A minibinder for a Clostridium phosphatase

The starting design is a 70-residue minibinder that lays its second and third helices against a phosphatase from Clostridium, at a site made largely of loops.

Target sequence: MTTLYLTRHGETLWNVDKRMQGWGNSPLTDLGIKQAESLSERLKDEVIDVIYSSPIERAYKTAEILKRGRNIDIITHEGLKEIHVGEWEGLTLDEISRSELYGEQLQNYFYNPNKYKPFGGETIDALSERCEKAIKEIITENKEKKILIVTHGIALKMIMMYFMKVTKEEIMKLPVMGQAGLTQIEVYDDNFDIILNNDISHYGRDFTTKGW

Starting binder: MKRLTAEELERERLQVARDVQAEYYPGDDGVPDVSKMPPEAINQIAARMNLRYPDAHQQLFRLWLREHRR

The two are predicted to dock like this:
Amino acid sequence: MTTLYLTRHGETLWNVDKRMQGWGNSPLTDLGIKQAESLSERLKDEVIDVIYSSPIERAYKTAEILKRGRNIDIITHEGLKEIHVGEWEGLTLDEISRSELYGEQLQNYFYNPNKYKPFGGETIDALSERCEKAIKEIITENKEKKILIVTHGIALKMIMMYFMKVTKEEIMKLPVMGQAGLTQIEVYDDNFDIILNNDISHYGRDFTTKGW
Amino acid sequence: MKRLTAEELERERLQVARDVQAEYYPGDDGVPDVSKMPPEAINQIAARMNLRYPDAHQQLFRLWLREHRR
Repeated sequence: MTTLYLTRHGETLWNVDKRMQGWGNSPLTDLGIKQAESLSERLKDEVIDVIYSSPIERAYKTAEILKRGRNIDIITHEGLKEIHVGEWEGLTLDEISRSELYGEQLQNYFYNPNKYKPFGGETIDALSERCEKAIKEIITENKEKKILIVTHGIALKMIMMYFMKVTKEEIMKLPVMGQAGLTQIEVYDDNFDIILNNDISHYGRDFTTKGW
Repeated sequence: MKRLTAEELERERLQVARDVQAEYYPGDDGVPDVSKMPPEAINQIAARMNLRYPDAHQQLFRLWLREHRR
């Protein structure tokens, strides 16, 4: 049995500002660090054999916090990067929605993903294909291990779509998974069980996320 | 942690939606219409419900998955 612990990076400045990040980066906020530390404390007694991370700094920094003092590798995987949003990088949702050029595609992005046409970025299908490939490679190379995977909001949806066997339209309508939330999947030869989906109970009582 | 009926849970979700609506639209105390809220407000409602009622979150997810998986 292979165990997957899947998470999204902690809160960043651009999450707070409601800006699209994609392949861009902004630093973790103090809350983002605390979110990652809370997940690290939750997992402190779990065996983790290896960590895979998106190479994007916000994800890699979250992975470093989750590693703690364990003597294990953090392996970057390009397939774990967030959706590339091209010209939307650094723009707020409000700026995109009000744009005569971009506004229709923001609606497609959230509500009609089969119609979404990126401006210099990735389609939802292209993201889905590379995320599925990445997760299959990680599982194949780490059979019978406990794997921690640190990625991004939309990339994590695509990984979960593969396991959940639901449509792209169905998964895109769900809320994004919480920053440093915990998803746990147990993988058997030809089957798998989702043990936890987006559990954020480790945040504590007074947590507030801003943005998305 | 108390186990809520479906009706109790929906009442809690509506209260969270009212709280989020007031933060996004100060002075609006009408009945929330989540379908008209921006995506970040919807995510806030979901996150607060998930945090407060984690067992209900997992059960609702399992029901949703059973209904939608192919």

In helix 2, binder P39 rests on target F110, A46 on target P175, and L51 on target I200, while N43 and N50 hydrogen-bond to the target backbone. In helix 3, H57, Q58 and R62 bond to the target backbone between I195 and N198, and F61, W64 and L65 gather around target M164. The binder's tail, R69 and R70, reaches target F163 and K165.

All structures and binding effects here come from computation, not measurement. Every mutation is in the binder, and residues numbered above 70 are always the target's. Each trial modifies the running best, initially the starting design.

Trial 1 makes N50S in helix 2. In terms of predicted binding, it is an improvement over the running best. Asparagine bonds to the backbone of target N198 and lies against I200. Serine keeps these contacts and adds a hydrogen bond to the I200 backbone, while binder I42 settles onto target P175 and E40 leaves target K18. The shorter side chain probably fits closer to this loop. N50S is carried forward.

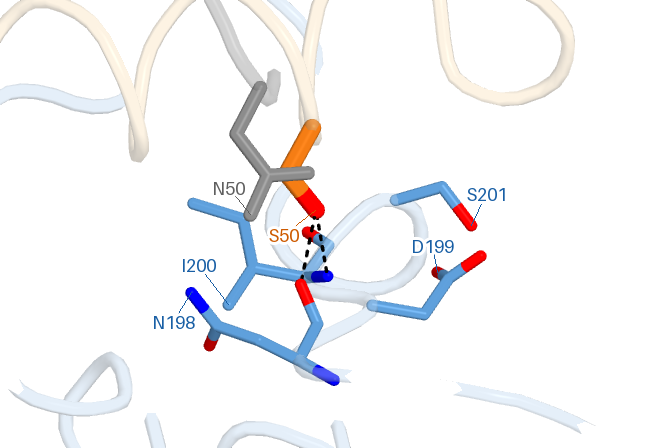
N50S with target N198, D199, I200 and S201, showing the old side chain in gray, the new in orange and the target residues in blue. These views use one predicted model apiece and draw its polar contacts as dashes; some don't hold up in repeat predictions, and the text doesn't count them.

Trial 2 combines I42A, A46L and L51V in helix 2. In the model, the set appears to compromise binding severely. Position 42 loses target P175, position 46 trades P175 for I200, and valine at 51 loses I200 and only grazes R205. Binder N43 and S50 also lose their bonds to the target backbone. Lost packing and added bulk may both contribute, but this trial cannot separate them.

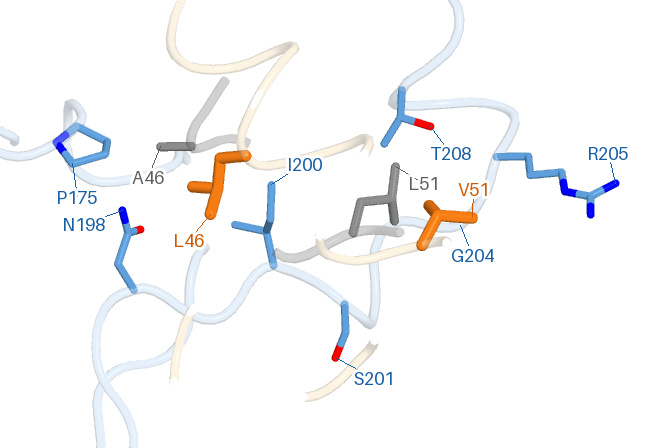
L51V and A46L among target residues including P175, I200 and R205.

Trial 3 tests A46Q alone, and the computed outcome is a large loss of binding. Glutamine gives up alanine's contact with target P175, bonds to the N198 backbone and leans on I200. The binder shifts, and N43 and S50 lose their backbone partners, as they do in the variant with leucine here. Position 46 seems to have room only for a small residue.

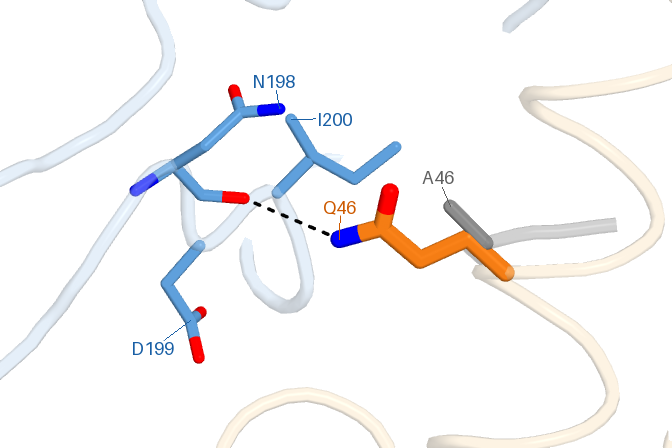
A46Q near target N198, D199 and I200, with the old binder overlaid on the new pose.

Trial 4 brings together N43Q and R52D in helix 2 and P54L in helix 3. Predicted affinity falls steeply. Beforehand, N43 bonds to the backbone of target V176, while R52 skims R205 and P54 skims D199 and S201. The variant cannot be placed reliably on the target, so there are no new contacts to interpret and no single mutation to blame.

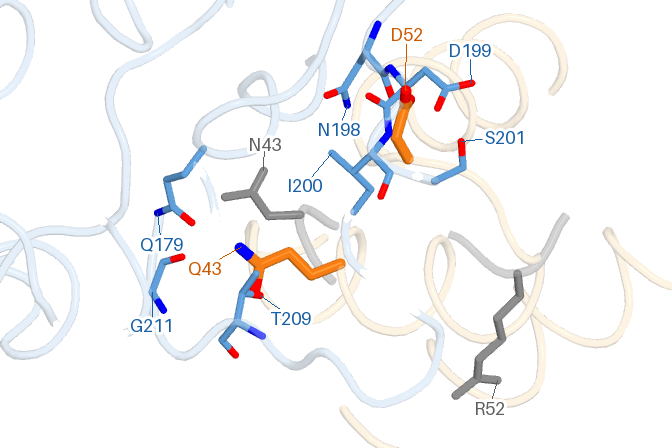
N43Q and R52D overlaid on the earlier pose, with target residues including Q179, D199, S201 and G211.

Trial 5 turns to helix 1. Should the binder carry E12L, its affinity is expected to hold steady. Neither side chain makes lasting contact with the target, which fits the result, although binder E40 gains a salt bridge to target K18. The mutation is not kept.

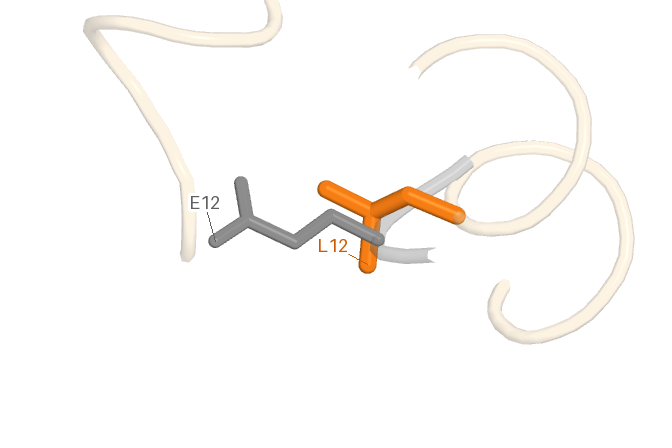
E12L, with no target residue near enough to show.

Trial 6 makes L51K in helix 2, a large step backward in modelled binding. Leucine lies against target I200 and R205, whereas lysine forms a salt bridge with D206. The binder moves and picks up hydrogen bonds to Y111 and G211, but S50 loses its hold on N198 and I200. The charge pair apparently cannot make up for that loss and the missing nonpolar packing.

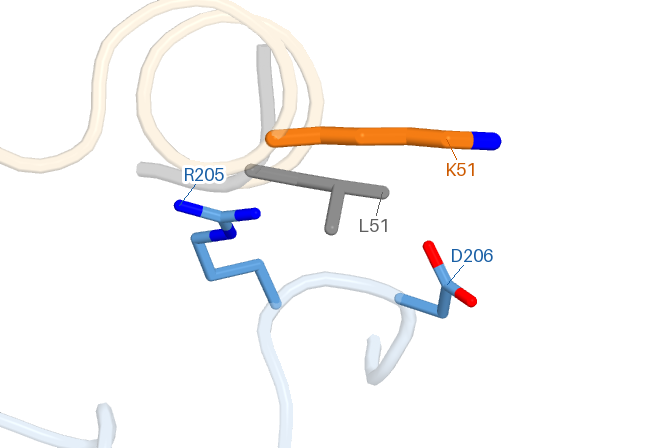
L51K beside target R205 and D206, with the old binder overlaid on the new pose.

Trial 7 tests N43S in helix 2, which appears to compromise binding in the prediction. Serine, like asparagine, bonds to the backbone of target V176, so the contacts do not explain the drop. Keeping a hydrogen bond does not make two side chains equivalent.

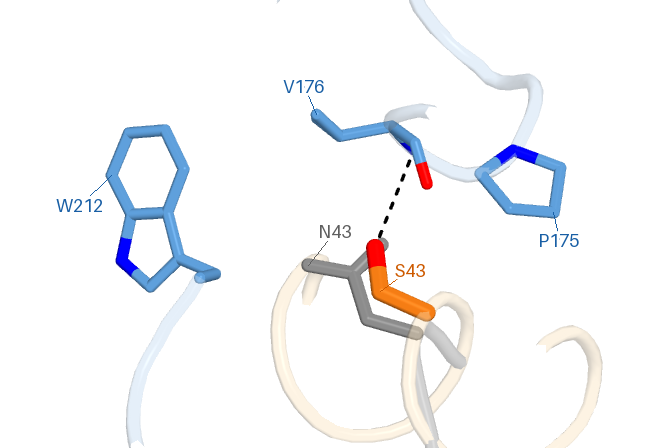
N43S with target P175, V176 and W212.

Trial 8 makes L51W, and the predicted outcome is a large loss of binding. Tryptophan retains target I200 and R205, adds G204 and hydrogen-bonds to T208. Over in helix 3, however, binder W64 loses target M164. The bulky ring may disturb how the rest of the binder sits, even as it enriches its own surroundings.

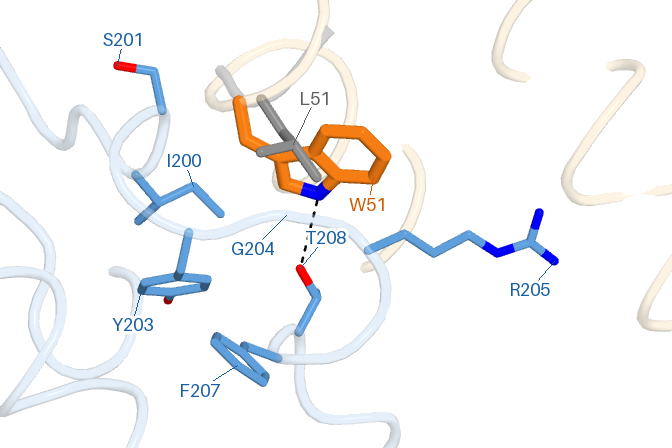
L51W among target residues including I200, G204, R205 and T208.

Trial 9 makes D19E in helix 1. For this variant, computed affinity rises relative to the running best. The side chain grows longer and keeps its charge, but neither version steadily touches the target. Elsewhere, binder Q58 gains packing against target N197, and E40 pairs with target K18. That salt bridge also occurs in neutral and poorer variants, so the effect seems indirect and its cause is uncertain. D19E joins N50S in the running best.

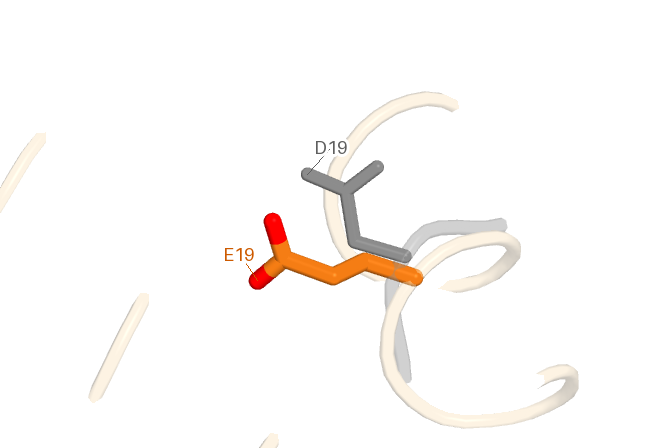
D19E, with no target residue within drawing range.

Trial 10 repeats E12L on this new background, where affinity is expected to hold steady. Position 12 again stays clear of the target, and binder P39 loses a contact with target Y111 at no evident cost. The running best is unchanged.

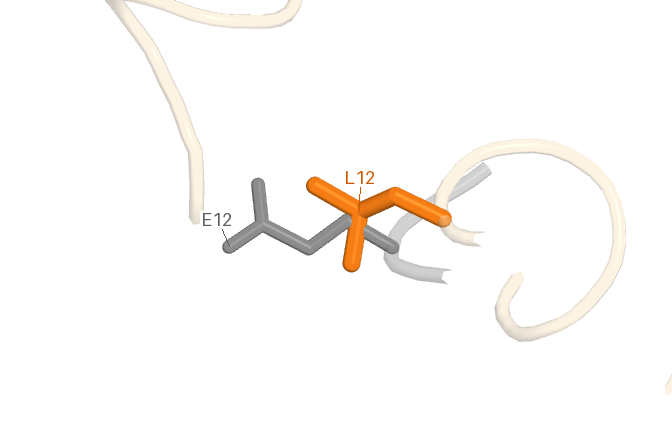
E12L, with no target residue close enough to appear.

Trial 11 combines I42V and S50T in helix 2 with R70Y in the tail. In terms of predicted binding, this is a step backward. The shorter valine loses target P175. Threonine still touches I200 but lacks serine's bonds to the N198 and I200 backbone, perhaps because its extra methyl group misdirects the hydroxyl. Tyrosine keeps the main-chain bond to K165 and adds packing against K165 and V166. The helix 2 losses are plausible causes, though neither is isolated.

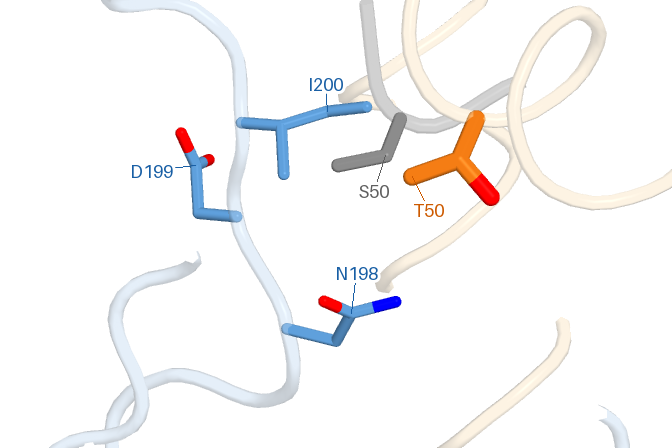
S50T with target N198, D199 and I200.

Trial 12 tests Q44T in helix 2, which appears neutral for modelled binding. In the running best, glutamine only brushes target T209. Threonine bonds to the G211 backbone, while binder N43 loses contact with W212. These changes may offset each other, and Q44 stays.

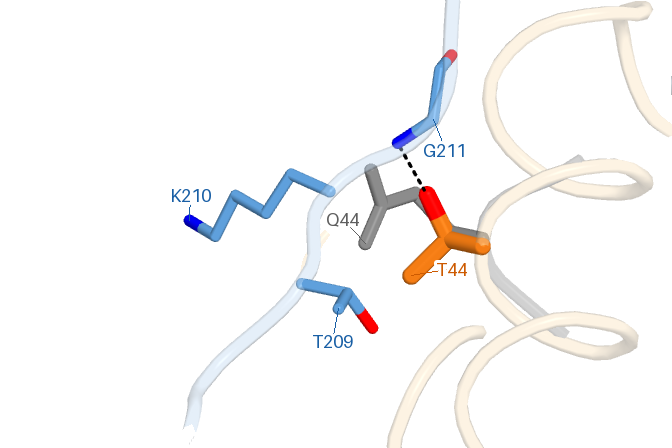
Q44T with target T209, K210 and G211.

Trial 13 makes R69E in the tail. The computed outcome is a large loss of binding. Arginine and glutamate alike make only glancing contact with target M164, K165 and V166, so the contacts offer no explanation. The reversed charge might be unfavorable in a region that includes target E170, but that is conjecture.

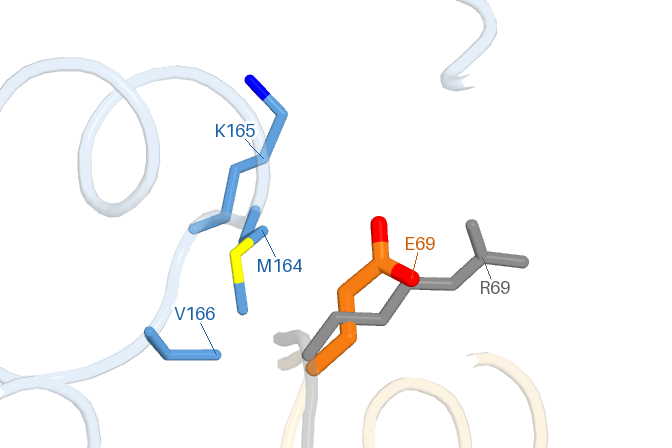
R69E beside target M164, K165 and V166.

Trial 14 tries R69P, and predicted affinity falls sharply. Proline gives up arginine's light contacts, and the distant S50 loses its bonds to target N198 and I200. Proline restricts the backbone and may reshape the tail. Since glutamate also fares badly, the loss of arginine itself could matter in both cases.

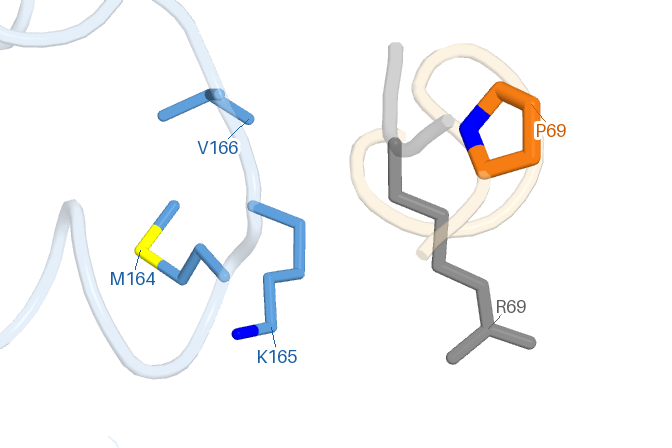
R69P beside target M164, K165 and V166.

Trial 15 moves to helix 3. Should the binder carry Q58K, its affinity is expected to fall a long way. Glutamine fits against target L196 and N197 and bonds to the N197 backbone, whereas the lysine variant has no dependable placement. An amide can both donate and accept hydrogen bonds, and a charged amine that only donates is probably a poor substitute here.

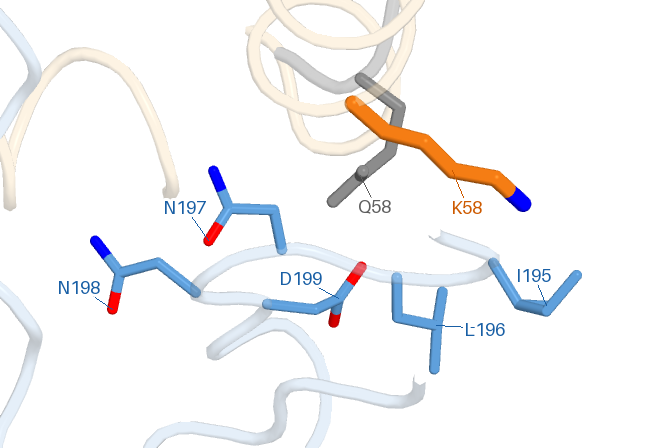
Q58K with the target stretch from I195 to D199.

Trial 16 combines N43L, F61W and R69L, a large step backward in predicted binding. In the running best, N43 bonds to target V176 and touches W212, F61 nestles among M164, I194 and N197, and R69 lies lightly near K165. The variant's position is too uncertain to give contacts. Leucine cannot make asparagine's side-chain hydrogen bonds, tryptophan may be too large, and the arginine is gone, but their shares are unknown.

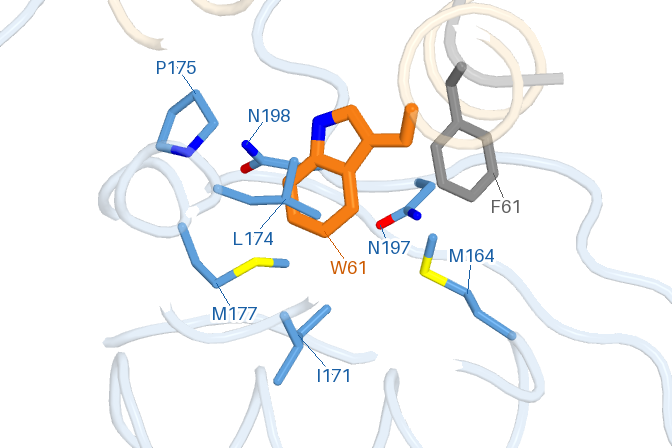
F61W among target residues including M164, L174 and N197.

Trial 17 combines L4Y in the opening loop, E12L in helix 1 and P38I just before helix 2. In the model, the set appears to boost binding. Positions 4 and 12 have no lasting target contact before or after, and isoleucine at 38 only grazes target Y111, as proline does. Binder P39 loses Y111, so the contacts do not account for the gain. E12L alone is neutral, which points to L4Y, P38I or a joint effect. All three are kept.

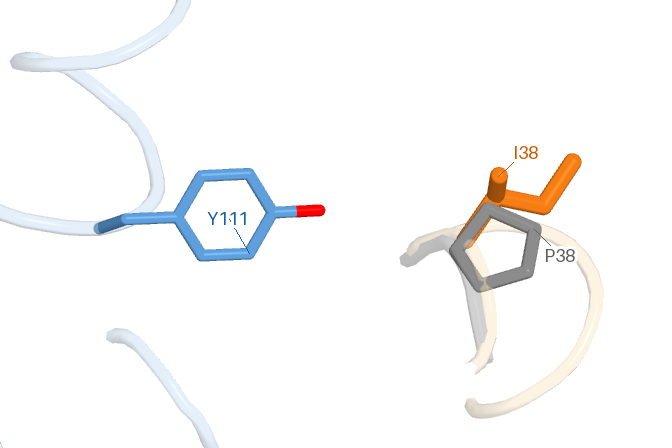
P38I beside target Y111.

The best design overall carries L4Y, E12L, D19E, P38I and N50S. It is predicted to bind far better than the start, and its interface is modelled with confidence.

Final binder: MKRYTAEELERLRLQVAREVQAEYYPGDDGVPDVSKMIPEAINQIAARMSLRYPDAHQQLFRLWLREHRR

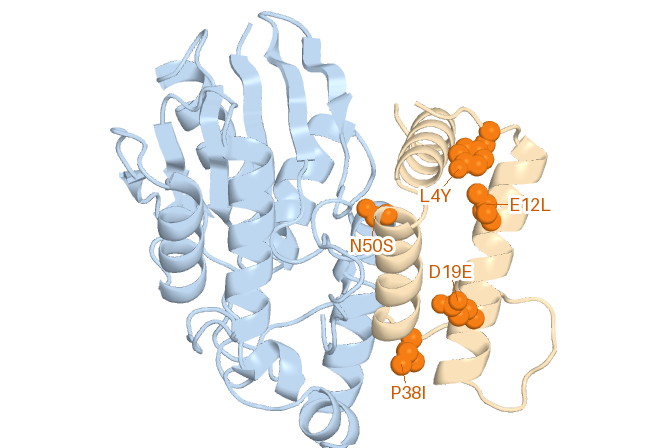
The final complex, with the target pale blue, the binder pale orange and the side chains that differ from the start as orange spheres.

Against this target, the predictions favor well-fitted polar side chains that reach exposed backbone: serine at binder position 50 for target N198 and I200, asparagine at 43 for V176, and glutamine at 58 for N197. Beside them, they favor nonpolar residues of matching size, with alanine at 46 and probably isoleucine at 42 against P175, and leucine at 51 against I200. Arginine is preferred at 69. Binder F61, W64 and L65 cover the nonpolar patch around M164, and H57 and R62 add bonds to the target backbone, though none of these is tested alone. Positions 12 and 44 tolerate the substitutions tried, and glutamate at 19 helps from outside the interface. The predictions argue against bulk at 46, lysine or tryptophan at 51, serine at 43, lysine at 58, and glutamate or proline at 69. More broadly, they disfavor new contacts that come at the expense of S50's hydrogen bonds to the target.